# Editing a minibinder against a RusA family endodeoxyribonuclease

The target is a RusA family crossover junction endodeoxyribonuclease from Acetobacteraceae, or possibly one domain of it.

Target sequence: MTGLTITIPGAAVGKGRPRFGNGRTYTDRKTLNAEAWIRQCAVEQVGQPMLEGPLRVDMRIDVAVPASWSRRKRQSALDGTLRATGRPDVDNVSKAALDALNGIVWRDDAQVDELHIVRRYAEAPGICLTVMPA

Starting binder sequence: SNLRLKRRHSRALRAGFKQIFALQDEVGDSPAADKVAKKFNDESLKLLQQVLALVKGGKDASKELKALIKKQKKATKKAAKALKKLVKKAKQ

Co-folded model of the target and the binder:
């Protein structure tokens, strides 16, 4: 098969630590919300392909340029001179995104044996995933 | 057309998610609120899958698609009502 592309608008959220309350553990609400949104985008755009075999995922994390930045600093961010470092951590974002797609794009994210992640400033925040055979 | 109604469902779905996440943030850390949001997320996914199946089926499904749009709006309203009660409780 050729690659599948999923575009998820909105600021990326990373997998947070489990929370404790009323004597129980539960997933952080921001993580829960982010995963649910990723699932909705995936189903809407690619359905439920349930891909088999080993997979490669290319992930681009788009970070919005802060509104407070000068025009010059914004241009430096958008042309790649100023790099998008900081939170959320790229590995935490990838964990949330891959977990969200279990049972939809693939059975288990353990099938992903090659993961390429780039984080950059962009005009709008989001995540772009491309999935292909490894 | 089926495509117009699919787009209408997409708008209702996105508006619903935005509303429910905002209300959940207002409640703060709450297993009860997380449970409401999870139910909303699961139901919304089931409704989306039904919308997509009808559109893929090829025949005019306007009546069924309109019913699914109403179900999505109802799911949003039910979850929002439950979360608004929890927001009030959290502020006491």
């Amino acid at each position: 098969m050729t690659g599948l592309t999923i575009t998820i608008p909105g600021a990326a959220v990373g997998k947070g630590r489990p929370r404790f309350g009323n004597g129980r553990t539960y997933t952080d609400r921001k993580t829960l919300n982010a995963e649910a949104w990723i699932r909705q985008c995936a189903v809407e755009q690619v359905g439920q392909p349930m891909l088999e075999g080993p997979l490669r995922v290319d992930m681009r994390i788009d970070v919005a340029v802060p509104a407070s930045w000068s025009r010059r600093k914004r241009q430096s961010a958008l042309d790649g001179t100023l790099r998008a470092t900081g939170r959320p951590d790229v590995d935490n974002v990838s964990k949330a995104a891959l977990d969200a797609l279990n049972g939809i794009v693939w059975r288990d994210d353990a099938q992903v044996d090659e993961l390429h992640i780039v984080r950059r400033y962009a005009e709008a925040p989001g995540i772009c995933l491309t999935v292909m055979p490894a | 057309s089926n495509l117009r109604l699919k787009r209408r469902h997409s708008r209702a779905l996105r508006a619903g998610f935005k509303q429910i996440f905002a209300l959940q943030d207002e409640v703060g850390d709450s297993p009860a609120a997380d449970k409401v949001a999870k139910k909303f997320n699961d139901e919304s996914l089931k409704l989306l899958q039904q919308v997509l199946a009808l559109v893929k089926g090829g025949k005019d499904a306007s009546k069924e698609l309109k019913a699914l749009i109403k179900k999505q709006k109802k799911a949003t309203k039910k979850a929002a009502k439950a979360l608004k009660k929890l927001v009030k409780k959290a502020k006491q």

Every structure and binding outcome described here is computed rather than measured in an experiment.

## 1. Tyrosine at position 21

Does tyrosine in place of the binder's Phe21 favour binding or disfavour it?

Prediction: Neither, it seems. Both rings rest against the target's Asn33 from the binder's first helix, and the added hydroxyl finds no new partner. The starting design remains the best design so far.

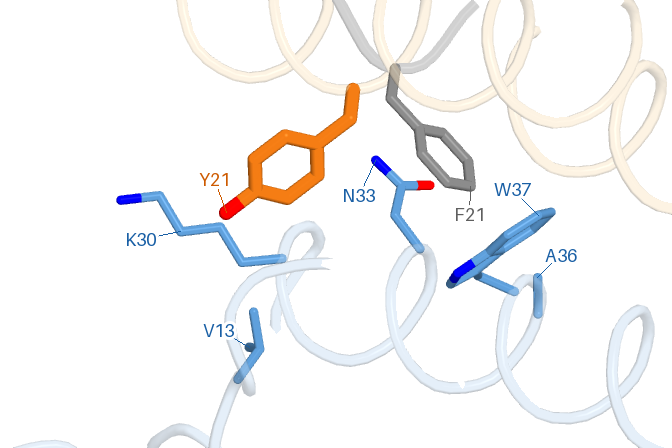
Tyrosine (orange) in place of the binder's Phe21 (gray), with target residues including Lys30, Asn33 and Trp37 (blue). These views use one predicted model apiece and draw its polar contacts as dashes; the discussion ignores those that don't recur across predictions.

## 2. Tryptophan at position 48

How is binding affected by tryptophan in place of the binder's Leu48?

Prediction: Very negatively, so the edit is dropped. Leucine, on the second helix, nestles against the target's Gln40, Val43 and Glu44. With tryptophan, the binder cannot be placed reliably, perhaps because the double ring is too bulky for this spot.

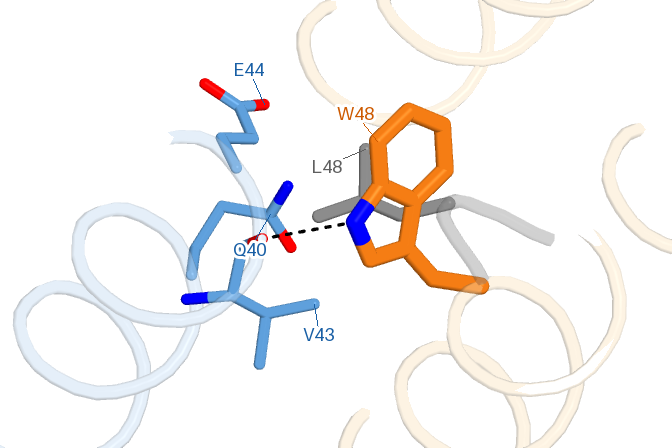
Tryptophan in place of the binder's Leu48, with the target's Gln40, Val43 and Glu44.

## 3. Arginine at 21 and proline at 48

Is the interaction likely to be reinforced by arginine in place of the binder's Phe21 and proline in place of its Leu48?

Prediction: No, likely badly undermined, and neither edit is kept. The original residues touch the target's Asn33, Gln40, Val43 and Glu44, while the variant's position is uncertain. Proline tends to disrupt helices, though losing the aromatic ring could also matter.

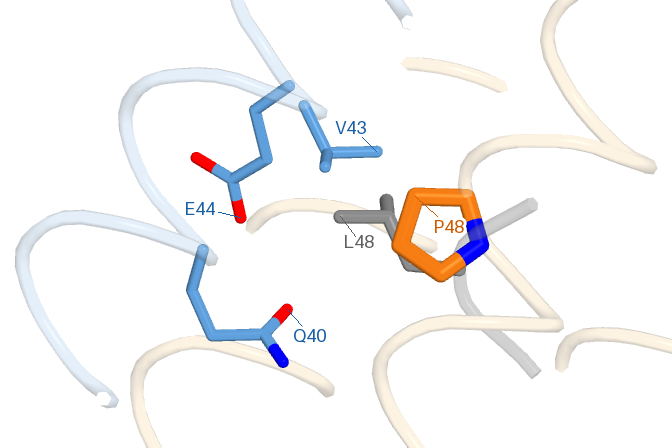
Proline in place of the binder's Leu48, with the target's Gln40, Val43 and Glu44.

## 4. Glutamine at position 29

With glutamine in place of the binder's Asp29, is predicted binding better, or not?

Prediction: Not better; about the same, so aspartate stays. This loop residue forms salt bridges with the target's Arg19 and Arg29, whereas neutral glutamine only grazes Arg19. Those charge pairs appear to contribute little.

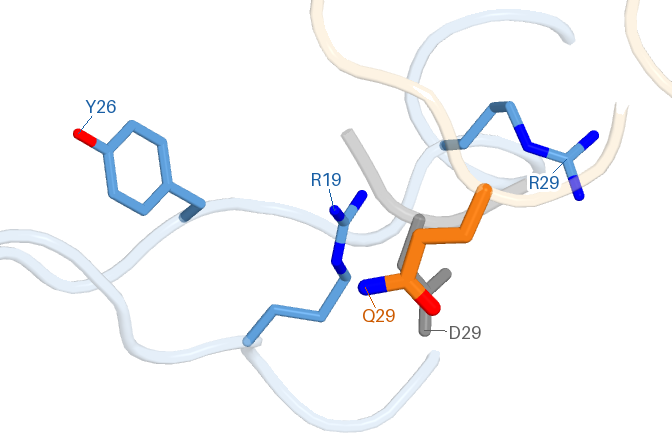
Glutamine in place of the binder's Asp29, with the target's Arg19, Tyr26 and Arg29.

## 5. Phenylalanine at 14 and tyrosine at 17

Is a variant with phenylalanine in place of Arg14 and tyrosine in place of Phe17 a stronger predicted binder than the best design so far?

Prediction: No, far weaker, and both edits are discarded. On the binder's first helix, Arg14 lies against the target's Pro9 and Trp37, and Phe17 against the target's Ala36, Trp37 and Gln40. The variant yields no dependable complex, and either edit could be responsible.

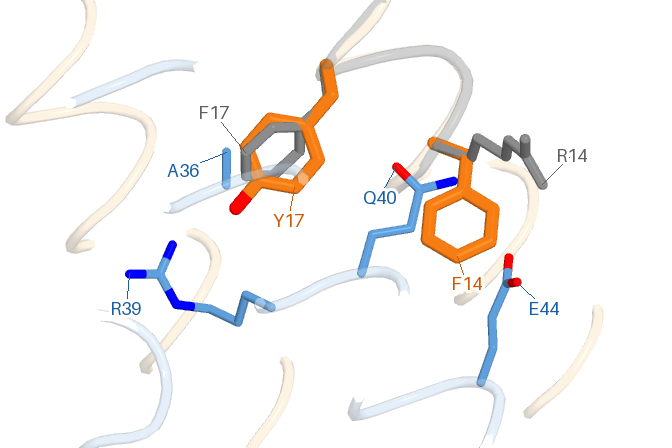
Phenylalanine in place of Arg14 and tyrosine in place of Phe17, with the old binder overlaid on the new pose beside the target's Ala36, Arg39, Gln40 and Glu44.

## 6. Histidine at position 10

Does histidine in place of the binder's Ser10 favour binding or disfavour it?

Prediction: Disfavours it, so serine stays. From the first helix, serine hydrogen bonds to the target's Glu44. The variant's contacts cannot be trusted, but a bulkier ring may be unable to reproduce that close geometry.

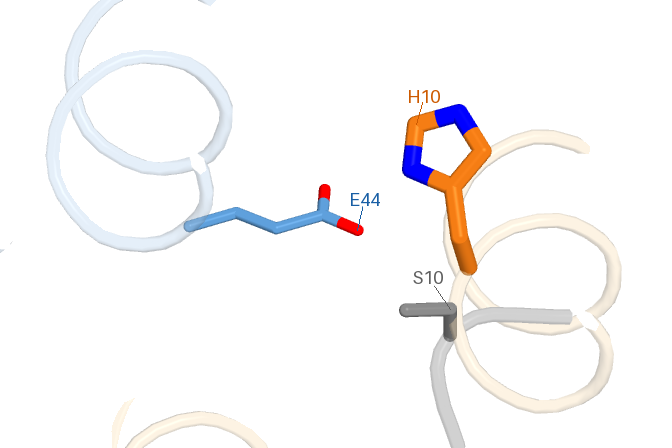
Histidine in place of the binder's Ser10, with the target's Glu44.

## 7. Leucine at position 14

How is binding affected by leucine in place of the binder's Arg14?

Prediction: Negatively, and arginine is retained. Leucine still meets the target's Trp37 but no longer reaches its Pro9. Length may matter here, as may positive charge, which often pairs well with a tryptophan ring.

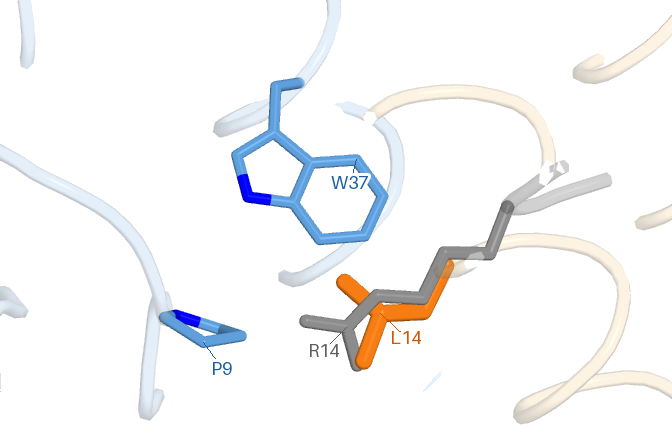
Leucine in place of the binder's Arg14, with the target's Pro9 and Trp37.

## 8. Methionine at position 41

Is the interaction likely to be reinforced by methionine in place of the binder's Asn41?

Prediction: Yes, likely reinforced, making this the best design so far. Both residues meet the target's Ala36 from the second helix, but a flexible, nonpolar chain probably suits alanine's methyl group better than an amide does. The gain comes even though the binder's Asp29 loses its salt bridge to the target's Arg19.

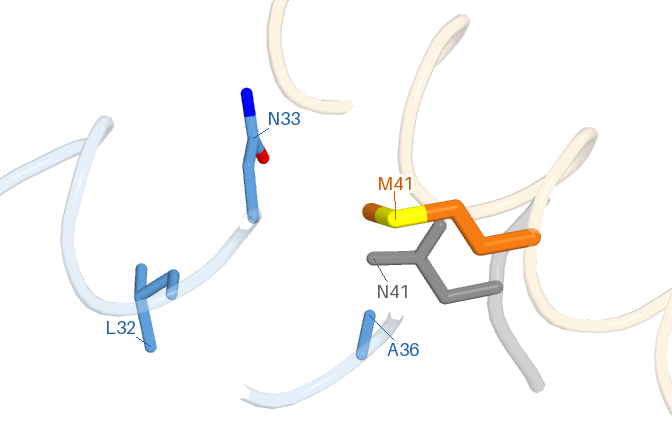
Methionine in place of the binder's Asn41, with the target's Leu32, Asn33 and Ala36.

## 9. Tyrosine at position 24

With tyrosine in place of the binder's Gln24, is predicted binding better, or not?

Prediction: Not. It's much worse, so glutamine stays. This first-helix residue leans on the target's Arg29 and hydrogen bonds to its Asn33. No convincing arrangement emerges with tyrosine, whose rigid ring may be a poor stand-in for the slender amide.

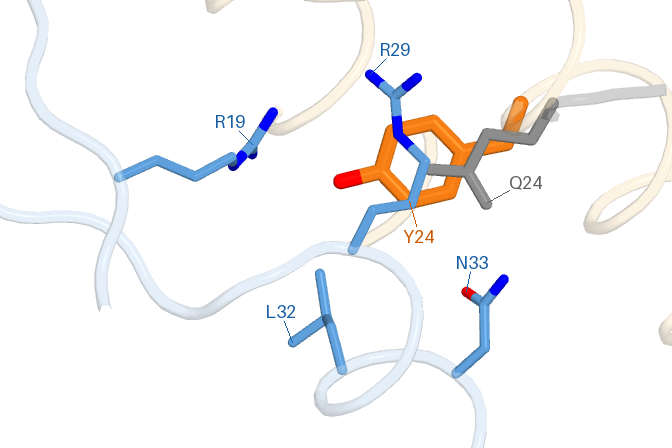
Tyrosine in place of the binder's Gln24, with the target's Arg19, Arg29, Leu32 and Asn33.

## 10. Valine at position 41

Is a variant with valine in place of Met41 a stronger predicted binder than the best design so far?

Prediction: No, far weaker, and methionine remains. Methionine contacts the target's Ala36, whereas the valine variant has no clear placement. Valine branches next to the backbone, which may both limit its reach and make the helix less stable.

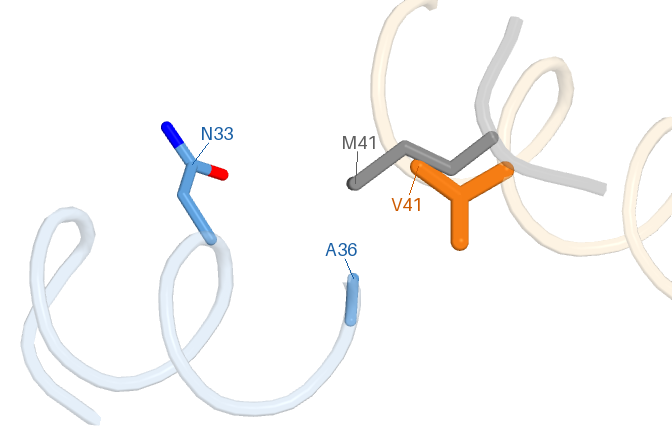
Valine in place of the binder's Met41, with the target's Asn33 and Ala36.

## 11. Valine at position 48

Does valine in place of the binder's Leu48 favour binding or disfavour it?

Prediction: Neither, it seems, so this variant is set aside. Valine preserves leucine's contacts with the target's Val43 and Glu44, although the binder's Leu52 loses touch with that Val43. The site appears to tolerate a smaller side chain more readily than a much larger one.

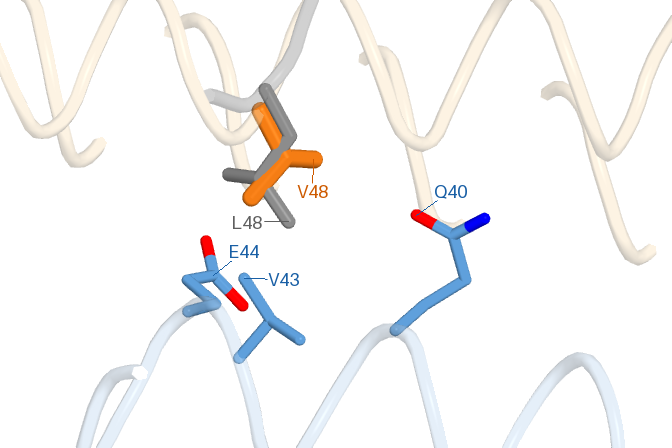
Valine in place of the binder's Leu48, with the target's Gln40, Val43 and Glu44.

## 12. Leucine at position 17

How is binding affected by leucine in place of the binder's Phe17?

Prediction: Very negatively, so phenylalanine stays. Its ring sits against the target's Trp37 and Gln40, and without it the modelled complex becomes unreliable. Leucine is also hydrophobic, which suggests that the broad aromatic face is what counts.

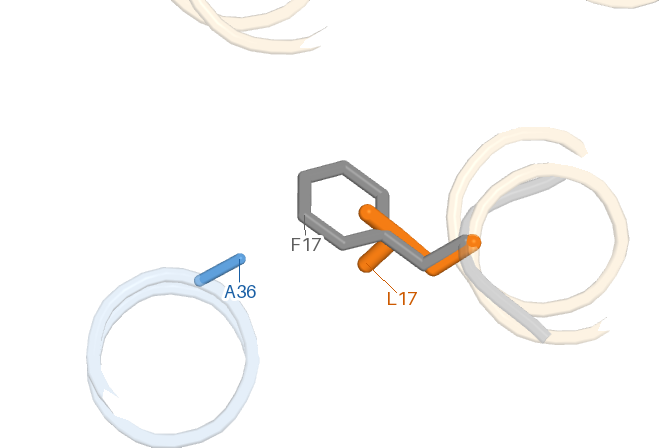
Leucine in place of Phe17, with the old binder overlaid on the new pose beside the target's Ala36.

## 13. Serine at position 45

Is the interaction likely to be reinforced by serine in place of the binder's Leu45?

Prediction: No, likely undermined, and the edit is dropped. From the second helix, leucine covers the target's Gln40 and Val43, while serine merely brushes Gln40. Lost nonpolar contact is the probable cost.

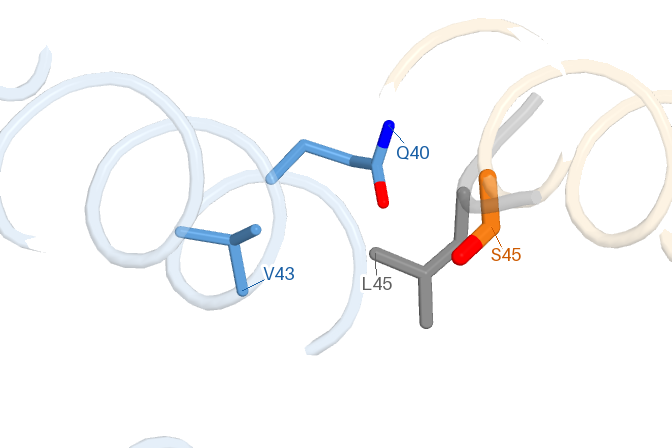
Serine in place of the binder's Leu45, with the target's Gln40 and Val43.

## 14. Valine at position 52

With valine in place of the binder's Leu52, is predicted binding better, or not?

Prediction: Better, yes, and the edit joins Met41 in the best design so far. Either residue touches the target's Val43 from the second helix. Elsewhere, the binder's Lys6 gains a hydrogen bond to the backbone of the target's Glu44, and the binder's Leu13 regains contact with the target's Gln40. The shorter side chain may let the first helix settle closer.

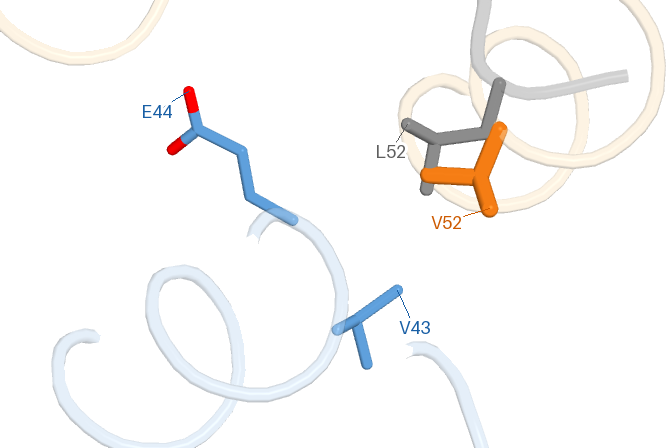
Valine in place of the binder's Leu52, with the target's Val43 and Glu44.

## 15. Asparagine at 21 and arginine at 45

Is a variant with asparagine in place of Phe21 and arginine in place of Leu45 a stronger predicted binder than the best design so far?

Prediction: No, far weaker, so neither edit is kept. Phenylalanine meets the target's Asn33, and leucine its Gln40 and Val43, but where the variant sits is unclear. Both edits trade nonpolar surface for polar groups, and their effects cannot be separated.

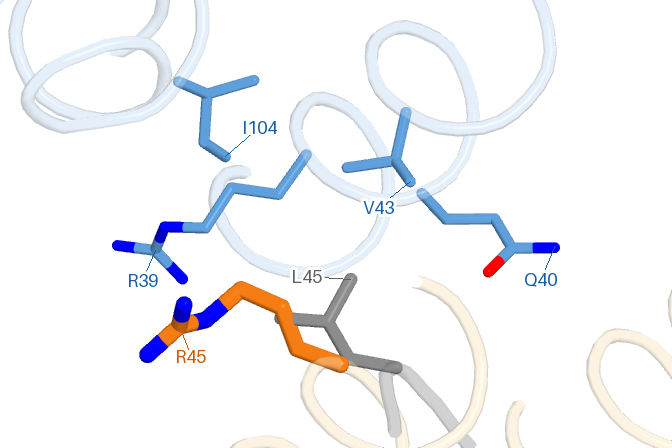
Arginine in place of the binder's Leu45, with the target's Arg39, Gln40, Val43 and Ile104.

## 16. Threonine at 13 and valine at 48

Do threonine in place of the binder's Leu13 and valine in place of its Leu48 favour binding or disfavour it?

Prediction: They favour it, and both enter the best design so far. Threonine, on the first helix, keeps the contact with the target's Gln40, and valine keeps those with its Gln40, Val43 and Glu44. The binder's Ser44 and Leu45 gain backbone hydrogen bonds to the target's Gln40, while Leu45 shifts its packing from that residue to the target's Arg39. Smaller side chains may make room for this adjustment. Valine alone is neutral in variant 11, but that design lacks Val52, so the credit belongs to the pair.

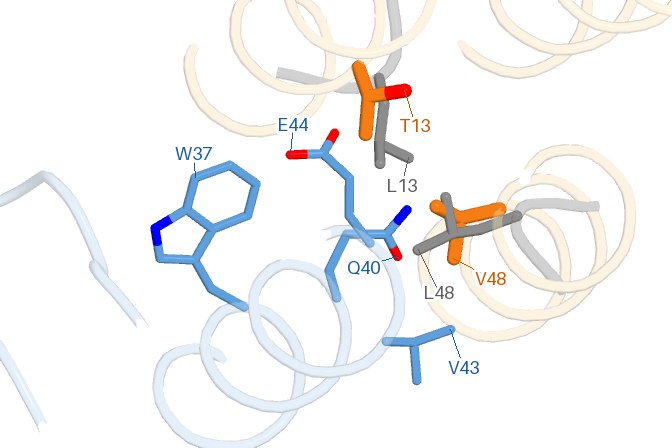
Threonine in place of the binder's Leu13 and valine in place of its Leu48, with the target's Trp37, Gln40, Val43 and Glu44.

## 17. Glutamate at position 25

How is binding affected by glutamate in place of the binder's Asp25?

Prediction: It isn't, really, so aspartate stays. Its salt bridges from the first helix to the target's Arg29 and Lys30 give way to a glancing contact with Arg29. That arginine, however, gains backbone hydrogen bonds from the binder's Gln24 and Gly28 and a salt bridge with the binder's Asp34, which may compensate.

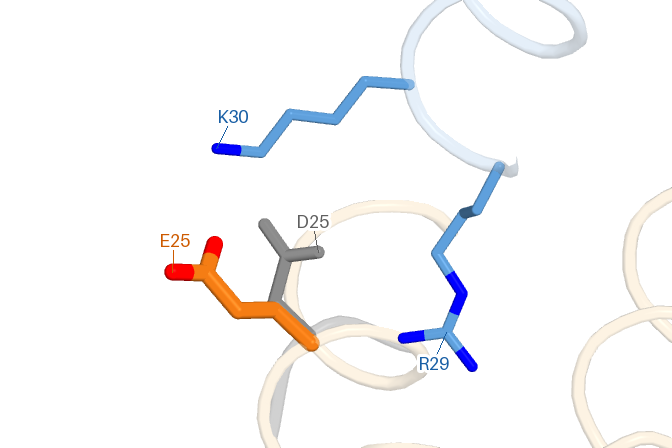
Glutamate in place of the binder's Asp25, with the target's Arg29 and Lys30.

## 18. Lysine at 14 and phenylalanine at 41

Is the interaction likely to be reinforced by lysine in place of the binder's Arg14 and phenylalanine in place of its Met41?

Prediction: No, likely left as is, and neither edit is adopted. Lysine holds the target's Trp37 but loses its Pro9, while phenylalanine adds the target's Leu32 to existing contacts with its Asn33 and Ala36. The binder's Phe17 and Lys38 also pick up the target's Ala36 and Leu32, respectively. Gains and losses may cancel, or both edits may be neutral.

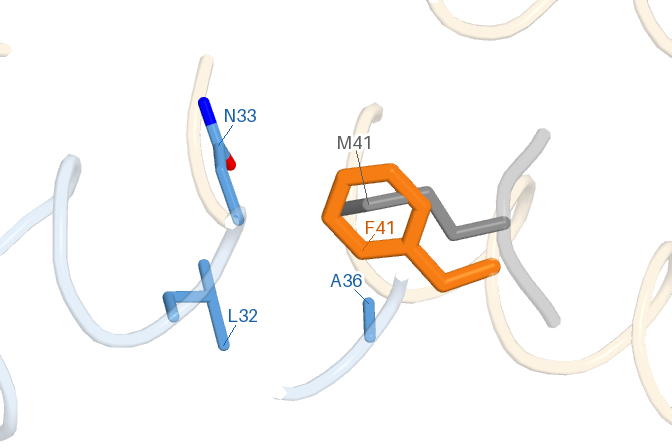
Phenylalanine in place of the binder's Met41, with the target's Leu32, Asn33 and Ala36.

## What this target wants from a binder

The best design overall is variant 16, predicted to bind far better than the start. It carries threonine in place of Leu13, methionine in place of Asn41, and valine in place of both Leu48 and Leu52.

Final binder sequence: SNLRLKRRHSRATRAGFKQIFALQDEVGDSPAADKVAKKFMDESLKLVQQVVALVKGGKDASKELKALIKKQKKATKKAAKALKKLVKKAKQ

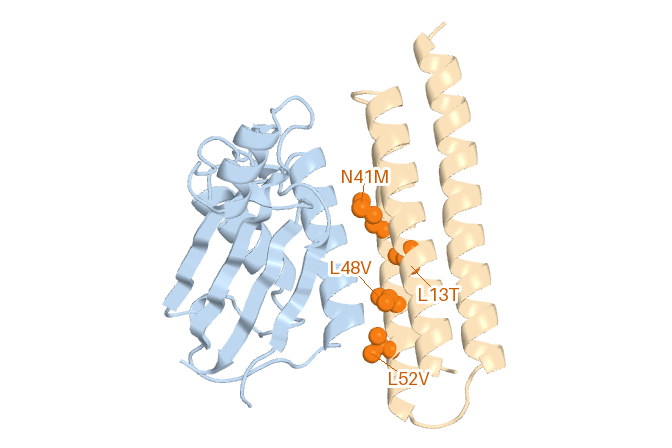
The whole final complex, with the target pale blue, the binder pale orange and side chains that differ from the start as orange spheres.

The predictions favour two binder helices lying along the target's helical stretch from Arg29 to Glu44. On the first, they favour aromatic Phe17 and a long, probably positive residue at 14 against the target's Trp37. Small Ser10 and slender Gln24 supply hydrogen bonds to the target's Glu44 and Asn33, and either phenylalanine or tyrosine serves at 21. The binder's Asp25 and Asp29 face the target's basic residues, though the exact salt bridges seem negotiable.

On the second helix, the predictions favour a long nonpolar residue at 41 over the target's Ala36, leucine at 45, and compact valines at 48 and 52 near the target's Val43 and Glu44, with Val48 accompanied by Thr13 on the first helix.

They disfavour the rings tried at binder positions 10, 24 and 48, leucine at 14 or 17, valine at 41 and serine at 45. Proline within a helix and polar replacements for Phe21 also look risky, although these appear only alongside other edits.